Interviewer: The target is Immunity protein 30 domain-containing protein, from Gammaproteobacteria.

Target sequence: MSLISELKKYSKLKSEADMKCFSDIVRKMAASKNNRYISVILLYLDDESEHIDLMNVLIGMAESFNSVDYVQCVLDNIEALNKFAPDWLEHITYRITNSEDYSNTYKALLKTHPNSDAIRRFLINFSKANPEKNTVIKSIVEDDNLRSLCRRPHL

Starting nanobody, numbered sequentially along the chain: QVQLQESGGGLVQPGGSLRLSCAASGRTDGIYASSWFRQAPGKEREFVAVAYWSNGATFYADSVQGRFTVSRDDAKNTVYLQMNSLKPEDTAVYYCAITIRLGVGDYDQYWGQGTQVTVSA

Folding the sequences together gives this model.
């Protein structure tokens, strides 16, 4: 049985034993250093879960990967996270904007991301909710193309 | 409409502690986050701390990390800022803010009038 199939087996979190098995499998996924697990871990985030400590384990294990691989997976899954776990996505984004390394990585990967328009819209909404982050978000969304569009005279 | 009542400011010696309170009243359904900002004389207002309602996450400015703790009492619609190991640099007017989510990308933010904290050497 694959780690992905095993994780799904315990994902209902019906008992403390299930939560321990789920957590142990997540830790094993992170220890493997196999990047395919980053998206699997992130997509178990759940705004309706009462298991806040377990949600924080998911985030910590995803963050244990190389910063480039972690941030890439956050960007790749932004629409799914925003649909199914918007509050945890906001938490992740706040943590990213607290780190110069993560923020620089986010900016670099955003420049060429195929879903960059949706990601920029998400970040604009994030900065409205978190005005203390306006400066760092402006830096992340500003690139040569975006800056040129913002300065075009037809506004 | 939301109204905020801050309290708990005062004069304290370096190394001392204060606990600020921010009581929210009015239409408080849909609170998304509560935060503390501060403004020293002649300085720009700066972020201190935020607490999120849905998942209980908290974040702090680097200058207060490990010394300040934000908490809440949902039954009283009250947010607290416990300030320990106070330094003269913490002298400021402290403002409570409450963010209410109205919809995707649509937020209202409400501010208190501020409470003075003075840390005298």
């Amino acid at each position: 049985m694959s780690l992905i199939s095993e994780l799904k087996k315990y994902s209902k979190l019906k008992s403390e034993a299930d939560m321990k098995c789920f957590s142990d499998i997540v830790r094993k996924m992170a220890a493997s250093k196999n990047n395919r697990y980053i998206s699997v871990i992130l997509l178990y985030l759940d705004d309706e879960s009462e298991h806040i400590d377990l949600m924080n384990v998911l985030i910590g294990m995803a963050e244990s990967f190389n910063s480039v691989d972690y941030v890439q997976c956050v960007l790749d899954n932004i629409e799914a996270l925003n649909k199914f776990a918007p509050d945890w996505l906001e938490h992740i984004t706040y943590r990213i904007t607290n780190s110069e390394d993560y923020s620089n990585t986010y900016k670099a990967l955003l420049k060429t991301h195929p879903n960059s328009d949706a990601i920029r819209r998400f970040l604009i909404n994030f900065s409205k909710a978190n005005p203390e982050k306006n400066t760092v978000i402006k830096s992340i969304v500003e690139d040569d193309n975006l800056r040129s569009l913002c300065r075009r005279p037809h506004l | 409409q939301v109204q905020l009542q801050e309290s708990g400011g005062g004069l304290v010696q370096p190394g001392g502690s204060l606990r600020l309170s921010c009581a929210a009243s009015g239409r408080t359904d849909g609170i998304y986050a509560s935060s503390w900002f501060r403004q020293a004389p002649g300085k720009e207002r700066e972020f201190v701390a935020v607490a999120y309602w849905s998942n209980g996450a908290t974040f702090y400015a680097d200058s207060v990390q490990g010394r300040f703790t934000v908490s809440r009492d949902d039954a009283k619609n009250t947010v607290y800022l416990q300030m320990n190991s106070l330094k003269p640099e913490d002298t400021a007017v402290y403002y409570c803010a409450i963010t209410i989510r109205l919809g995707v990308g649509d937020y209202d933010q409400y501010w208190g009038q501020g409470t003075q904290v003075t840390v005298s050497a």

Designer: All structures and effects on binding here are computed estimates, untested by experiment.

Interviewer: How do S54G and A57Q, together in CDR2, change affinity for the target?

Designer: They probably raise it greatly, and this mutant becomes the reference. G54 gives up serine's hydrogen bond to target D87, but binder N55 gains one to that residue's backbone. Where alanine reaches only target H91, the longer glutamine also lies against W88. Glycine's flexibility or glutamine's reach could be responsible, but their effects can't be separated.

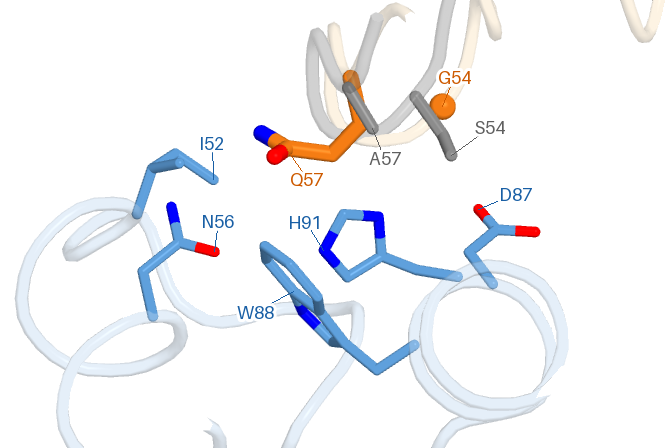
S54G and A57Q near target N56, D87, W88 and H91, with old side chains gray, new ones orange and target residues blue. Only one of the repeated predictions is pictured each time, with dashes for its possible hydrogen bonds; the text goes by what most predictions agree on, which may be fewer bonds.

Interviewer: Is Q109I, in CDR3, an improvement or a regression?

Designer: A predicted improvement, so it carries forward. Both side chains rest against target P131. Proline's ring is nonpolar, and isoleucine likely suits it better than a polar amide does.

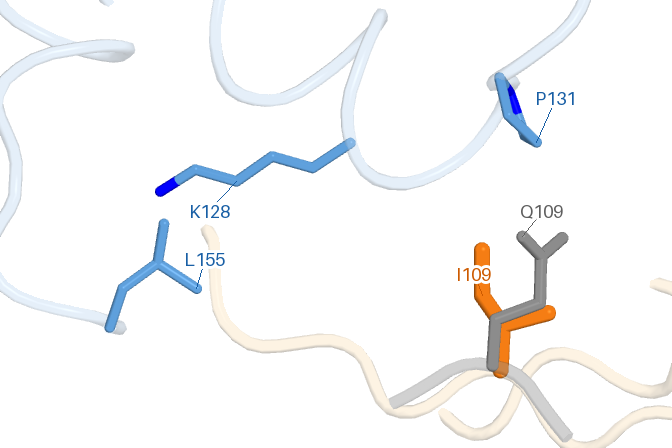
Q109I with target K128, P131 and L155.

Interviewer: Quick check on F59Y, in CDR2: gain, loss or wash?

Designer: A large predicted loss. Phenylalanine nestles against target H91, Y94 and R95. Tyrosine adds hydrogen bonds to H91, including its backbone, but loses R95. Elsewhere, binder Q57 loses a hydrogen bond to target N56, and binder Y107 leaves target K128. Accommodating the hydroxyl may cost more than its bonds repay.

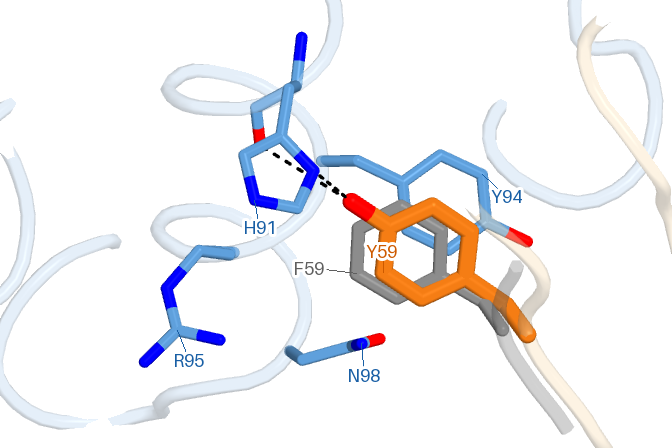
F59Y with target H91, Y94, R95 and N98.

Interviewer: Rank Y32H, in CDR1, against the reference. Which binds more strongly?

Designer: The mutant, by prediction, and it becomes the reference. Histidine keeps tyrosine's hydrogen bond and packing with target E90. Contact with target A129 disappears, as does that between binder Y107 and target K128. The smaller ring may fit better beside the glutamate, though the contacts don't explain the gain.

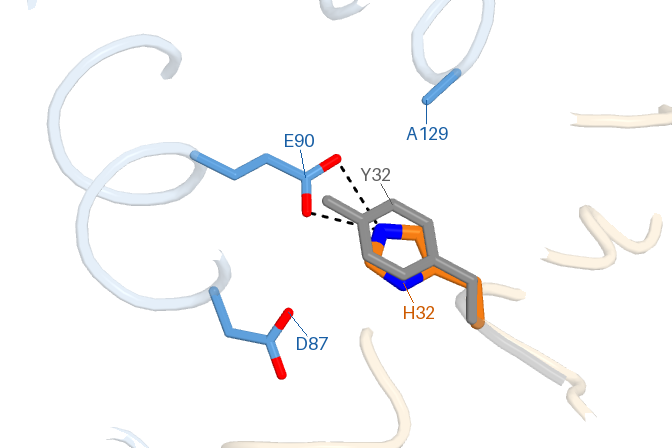
Y32H with target D87, E90 and A129.

Interviewer: What does R101Y, in CDR3, do to affinity?

Designer: It probably lowers it sharply. Arginine forms a salt bridge with target D87, while neutral tyrosine finds no lasting partner. Binder Y107 regains target K128, but that apparently can't replace the charge pair.

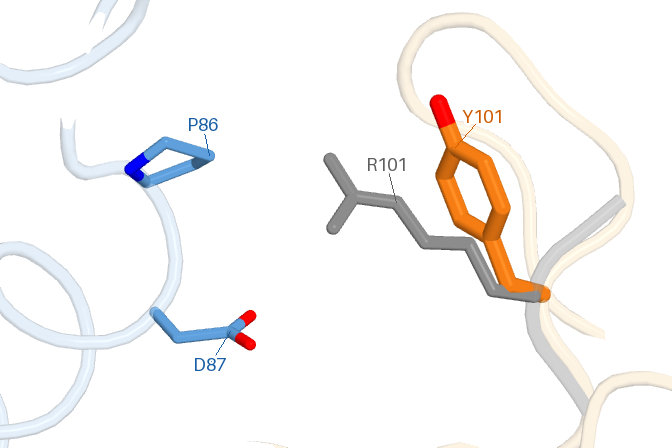
R101Y with target P86 and D87.

Interviewer: Does N55D, in CDR2, improve on the reference or fall behind?

Designer: It is predicted to fall behind. Asparagine lies against target W88, whereas aspartate holds no stable contact, and the nanobody docks differently. The two are similar in size, so the negative charge may be unwelcome near target D87.

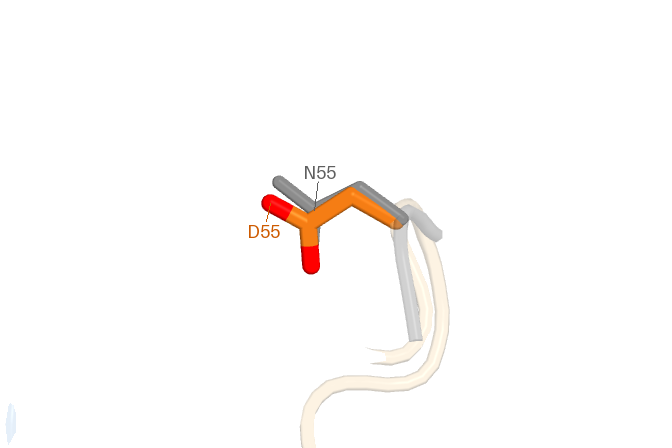
N55D, with the old binder overlaid on the new pose.

Interviewer: Gain, loss or wash for Y52H, in CDR2?

Designer: A wash in the predictions, so Y52 stays. Histidine preserves the packing against target E90 and Y94 and the hydrogen bond to N130, while binder Y107 picks up target K128. Either polar ring seems able to do this job.

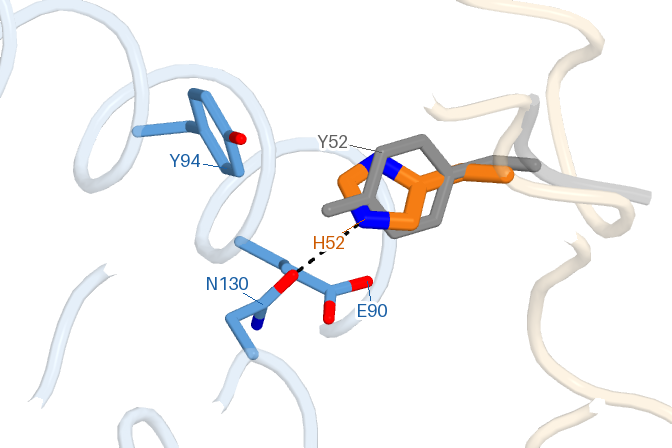
Y52H with target E90, Y94 and N130.

Interviewer: Try F59Y in CDR2 again, now with H32 present. Which ranks higher, mutant or reference?

Designer: The reference is expected to bind more strongly, though the gap is less dramatic this time. Tyrosine again hydrogen-bonds to target H91, keeps Y94 and loses R95. Seeing that trade in both backgrounds suggests the site prefers a ring without the hydroxyl.

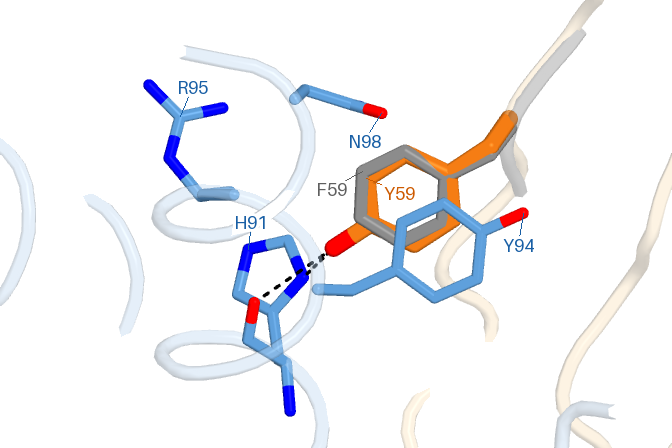
F59Y with target H91, Y94, R95 and N98.

Interviewer: How is affinity affected by Y52W in CDR2 with G105L in CDR3?

Designer: It probably drops steeply. Tryptophan keeps target Y94 and trades packing against E90 for a hydrogen bond, but loses the bond to N130. Glycine only grazes target N125 and K128, whereas leucine rests on N125 and bonds to it through its own backbone. Either larger residue could strain the fit, and this pair doesn't reveal which.

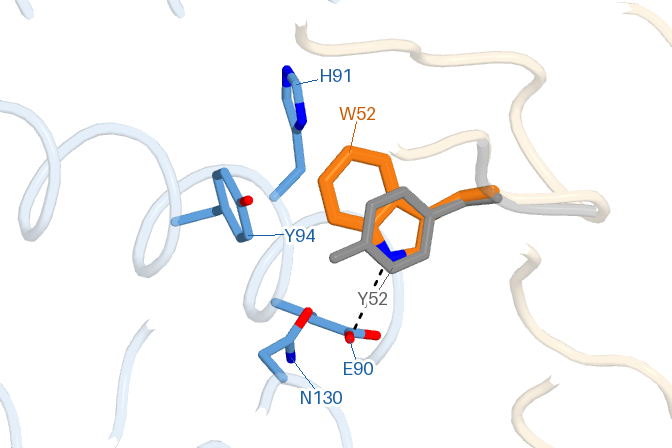
Y52W with target E90, H91, Y94 and N130.

Interviewer: Is G105D, alone in CDR3, a step forward or back?

Designer: Neither. It is modeled as on par, and G105 stays. Aspartate turns glycine's glancing contact into packing and a hydrogen bond with target N125. That bond may merely repay the cost of taking a charged group away from water.

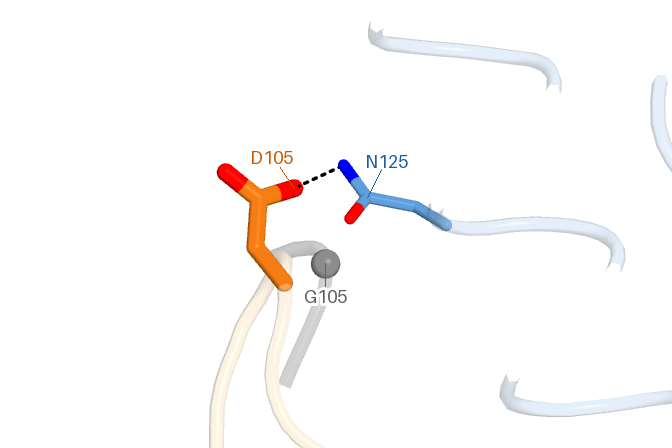
G105D with target N125.

Interviewer: What about H32Y in CDR1 with T99L in CDR3: gain, loss or wash?

Designer: A heavy predicted loss. In the reference, H32 bonds to target E90 and T99 sits against target A129. The mutant yields no reliable docking arrangement, so its contacts can't be read. An earlier reference differs from it only by having T99, which points toward leucine, perhaps through its bulk.

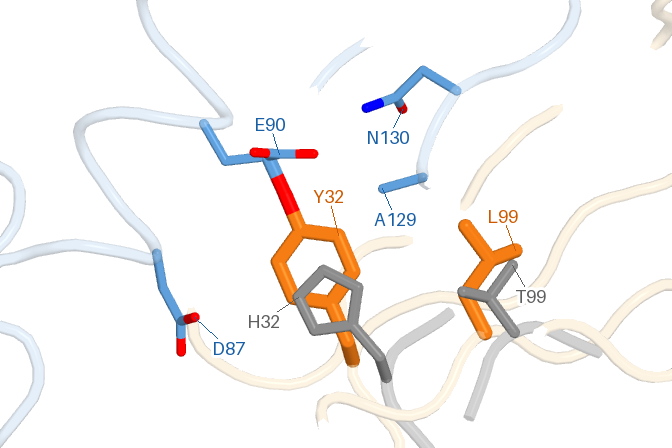
H32Y and T99L with target D87, E90, A129 and N130.

Interviewer: Between I109E, in CDR3, and the reference, which binds more strongly?

Designer: The reference, by a wide predicted margin. Isoleucine sits against target P131, while glutamate hardly reaches it. With isoleucine also beating glutamine, this spot appears to favor a hydrophobic side chain.

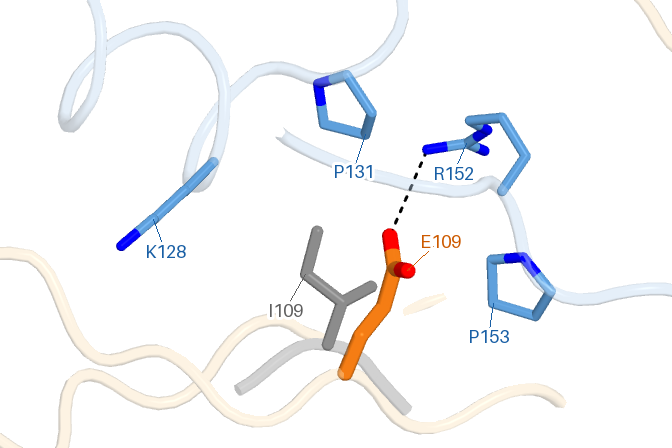
I109E with target K128, P131, R152 and P153.

Interviewer: Which way does F59V, in CDR2, move affinity?

Designer: Probably far downward. Contacts from this position to target H91, Y94 and R95 vanish, and the nanobody adopts another orientation, with valine against target E132. Being hydrophobic seems insufficient here, since valine lacks the ring's reach and broad face.

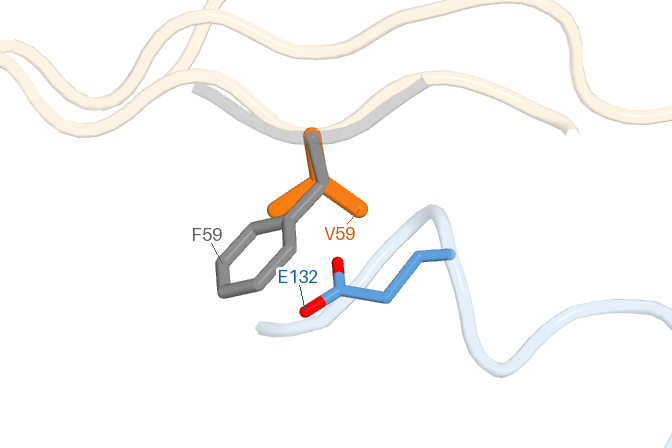
F59V with target E132, the old binder overlaid on the new pose.

Interviewer: And F59R at the same position, improvement or regression?

Designer: A major regression in the model. Arginine hydrogen-bonds to target H91 and touches Y94, but loses R95, and binder V50 comes away from target Y94. A flexible, charged chain likely fills the space poorly and may be repelled by R95.

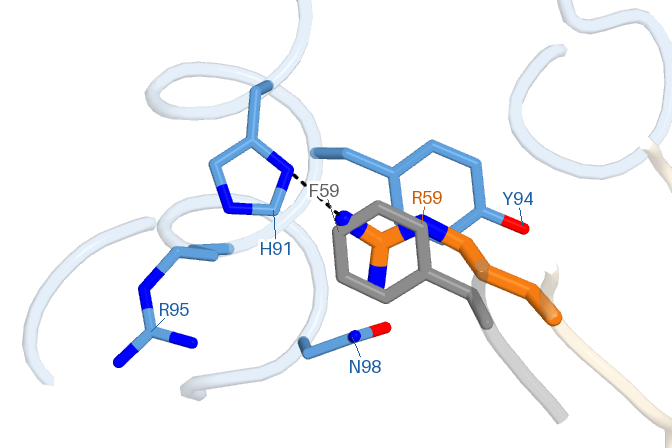
F59R with target H91, Y94, R95 and N98.

Interviewer: Is N55R, in CDR2, a gain, a loss or a wash?

Designer: A large computed loss. Arginine gives up target W88 without finding a steady replacement, and the nanobody shifts. Binder F37, V104 and G105 gain contacts with target P131, P86 and N125, respectively, but binder V50, Y52 and Q57 lose theirs with target Y94, E90 and W88. Since aspartate also does poorly, a compact, neutral residue seems preferred.

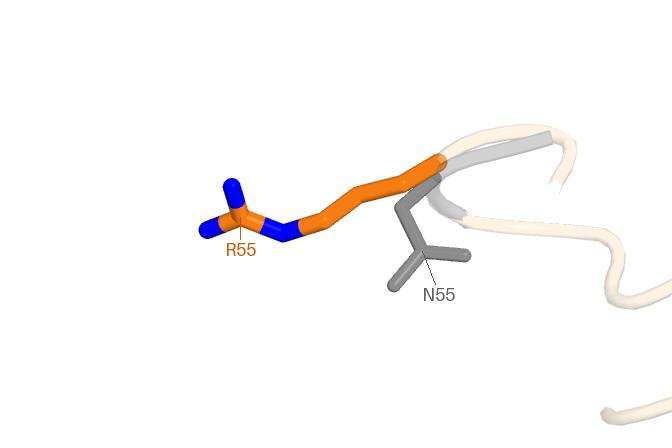
N55R, with the old binder overlaid on the new pose.

Interviewer: Where does T99K, in CDR3, rank against the reference?

Designer: Far below it in predicted binding. Lysine keeps threonine's contact with target A129 and adds hydrogen bonds to the A129 backbone and to N130, but binder H32 loses its packing against target E90. As with leucine, a longer side chain may crowd this spot.

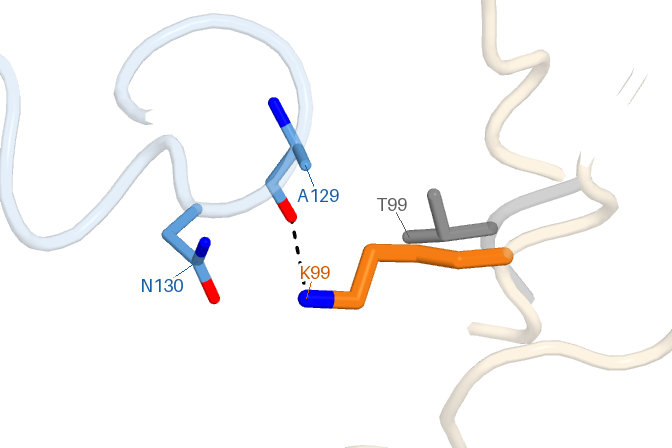
T99K with target A129 and N130.

Interviewer: How does affinity respond to T99K combined with Y107R, both in CDR3?

Designer: It probably falls sharply. K99 makes those same bonds plus a salt bridge to target E90. R107 retains tyrosine's contact with target A129, bonds to the P86 backbone and forms salt bridges with D87 and E90. Binder H32 also gains target D87, and framework F37 gains target P131. The richer contacts don't explain the result. T99K fares badly alone, so all we learn about Y107R is that it doesn't rescue it.

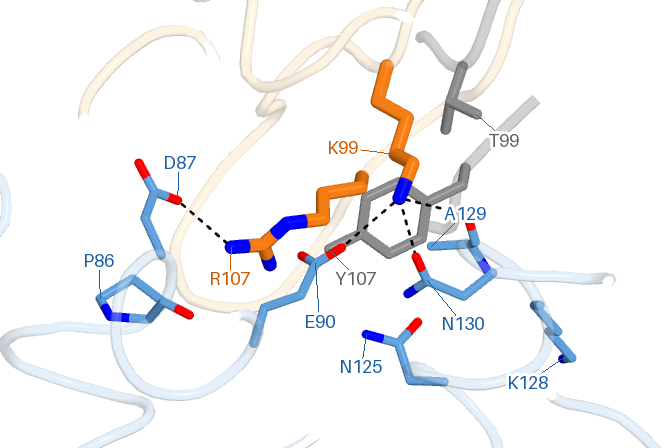
T99K and Y107R with target P86, D87, E90, A129 and N130.

Interviewer: Which design comes out best overall?

Designer: The one carrying Y32H, S54G, A57Q and Q109I. It is predicted to bind far better than the start, with a confidently modeled interface.

Its sequence: QVQLQESGGGLVQPGGSLRLSCAASGRTDGIHASSWFRQAPGKEREFVAVAYWGNGQTFYADSVQGRFTVSRDDAKNTVYLQMNSLKPEDTAVYYCAITIRLGVGDYDIYWGQGTQVTVSA

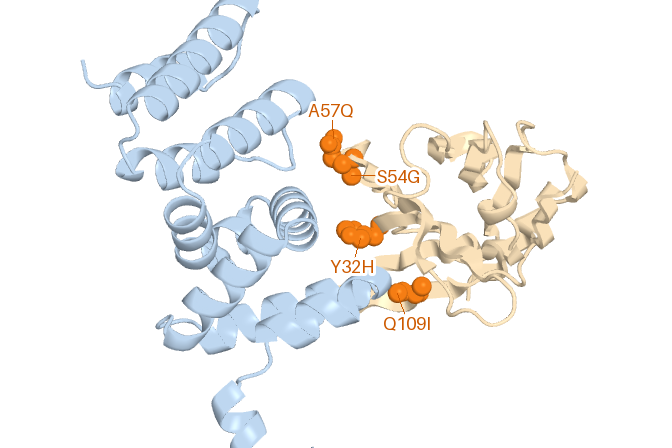
The final complex, with the target pale blue, the binder pale orange and side chains that differ from the start as orange spheres.

Interviewer: What does this target want from a binder?

Designer: The predictions favor aromatic packing against the target helix bearing H91, Y94 and R95. That means phenylalanine at binder position 59, supported by V50 and a polar ring at 52, tyrosine or histidine, which also bonds to target N130. For the target's acidic residues, they favor binder R101 opposite D87 and binder H32 beside E90. Neutral N55 and Q57, in a loop carrying G54, cover target W88.

Around target A129 and P131, they favor a small T99 alongside Y107 and a hydrophobic I109, while framework F37 and F47 rest against target E132.

They argue against replacing F59, removing R101's charge, enlarging residue 99, or putting a charge at 55 or glutamate at 109. Extra hydrogen bonds and salt bridges alone are a poor guide, since several mutants gain them and still have weaker predicted binding.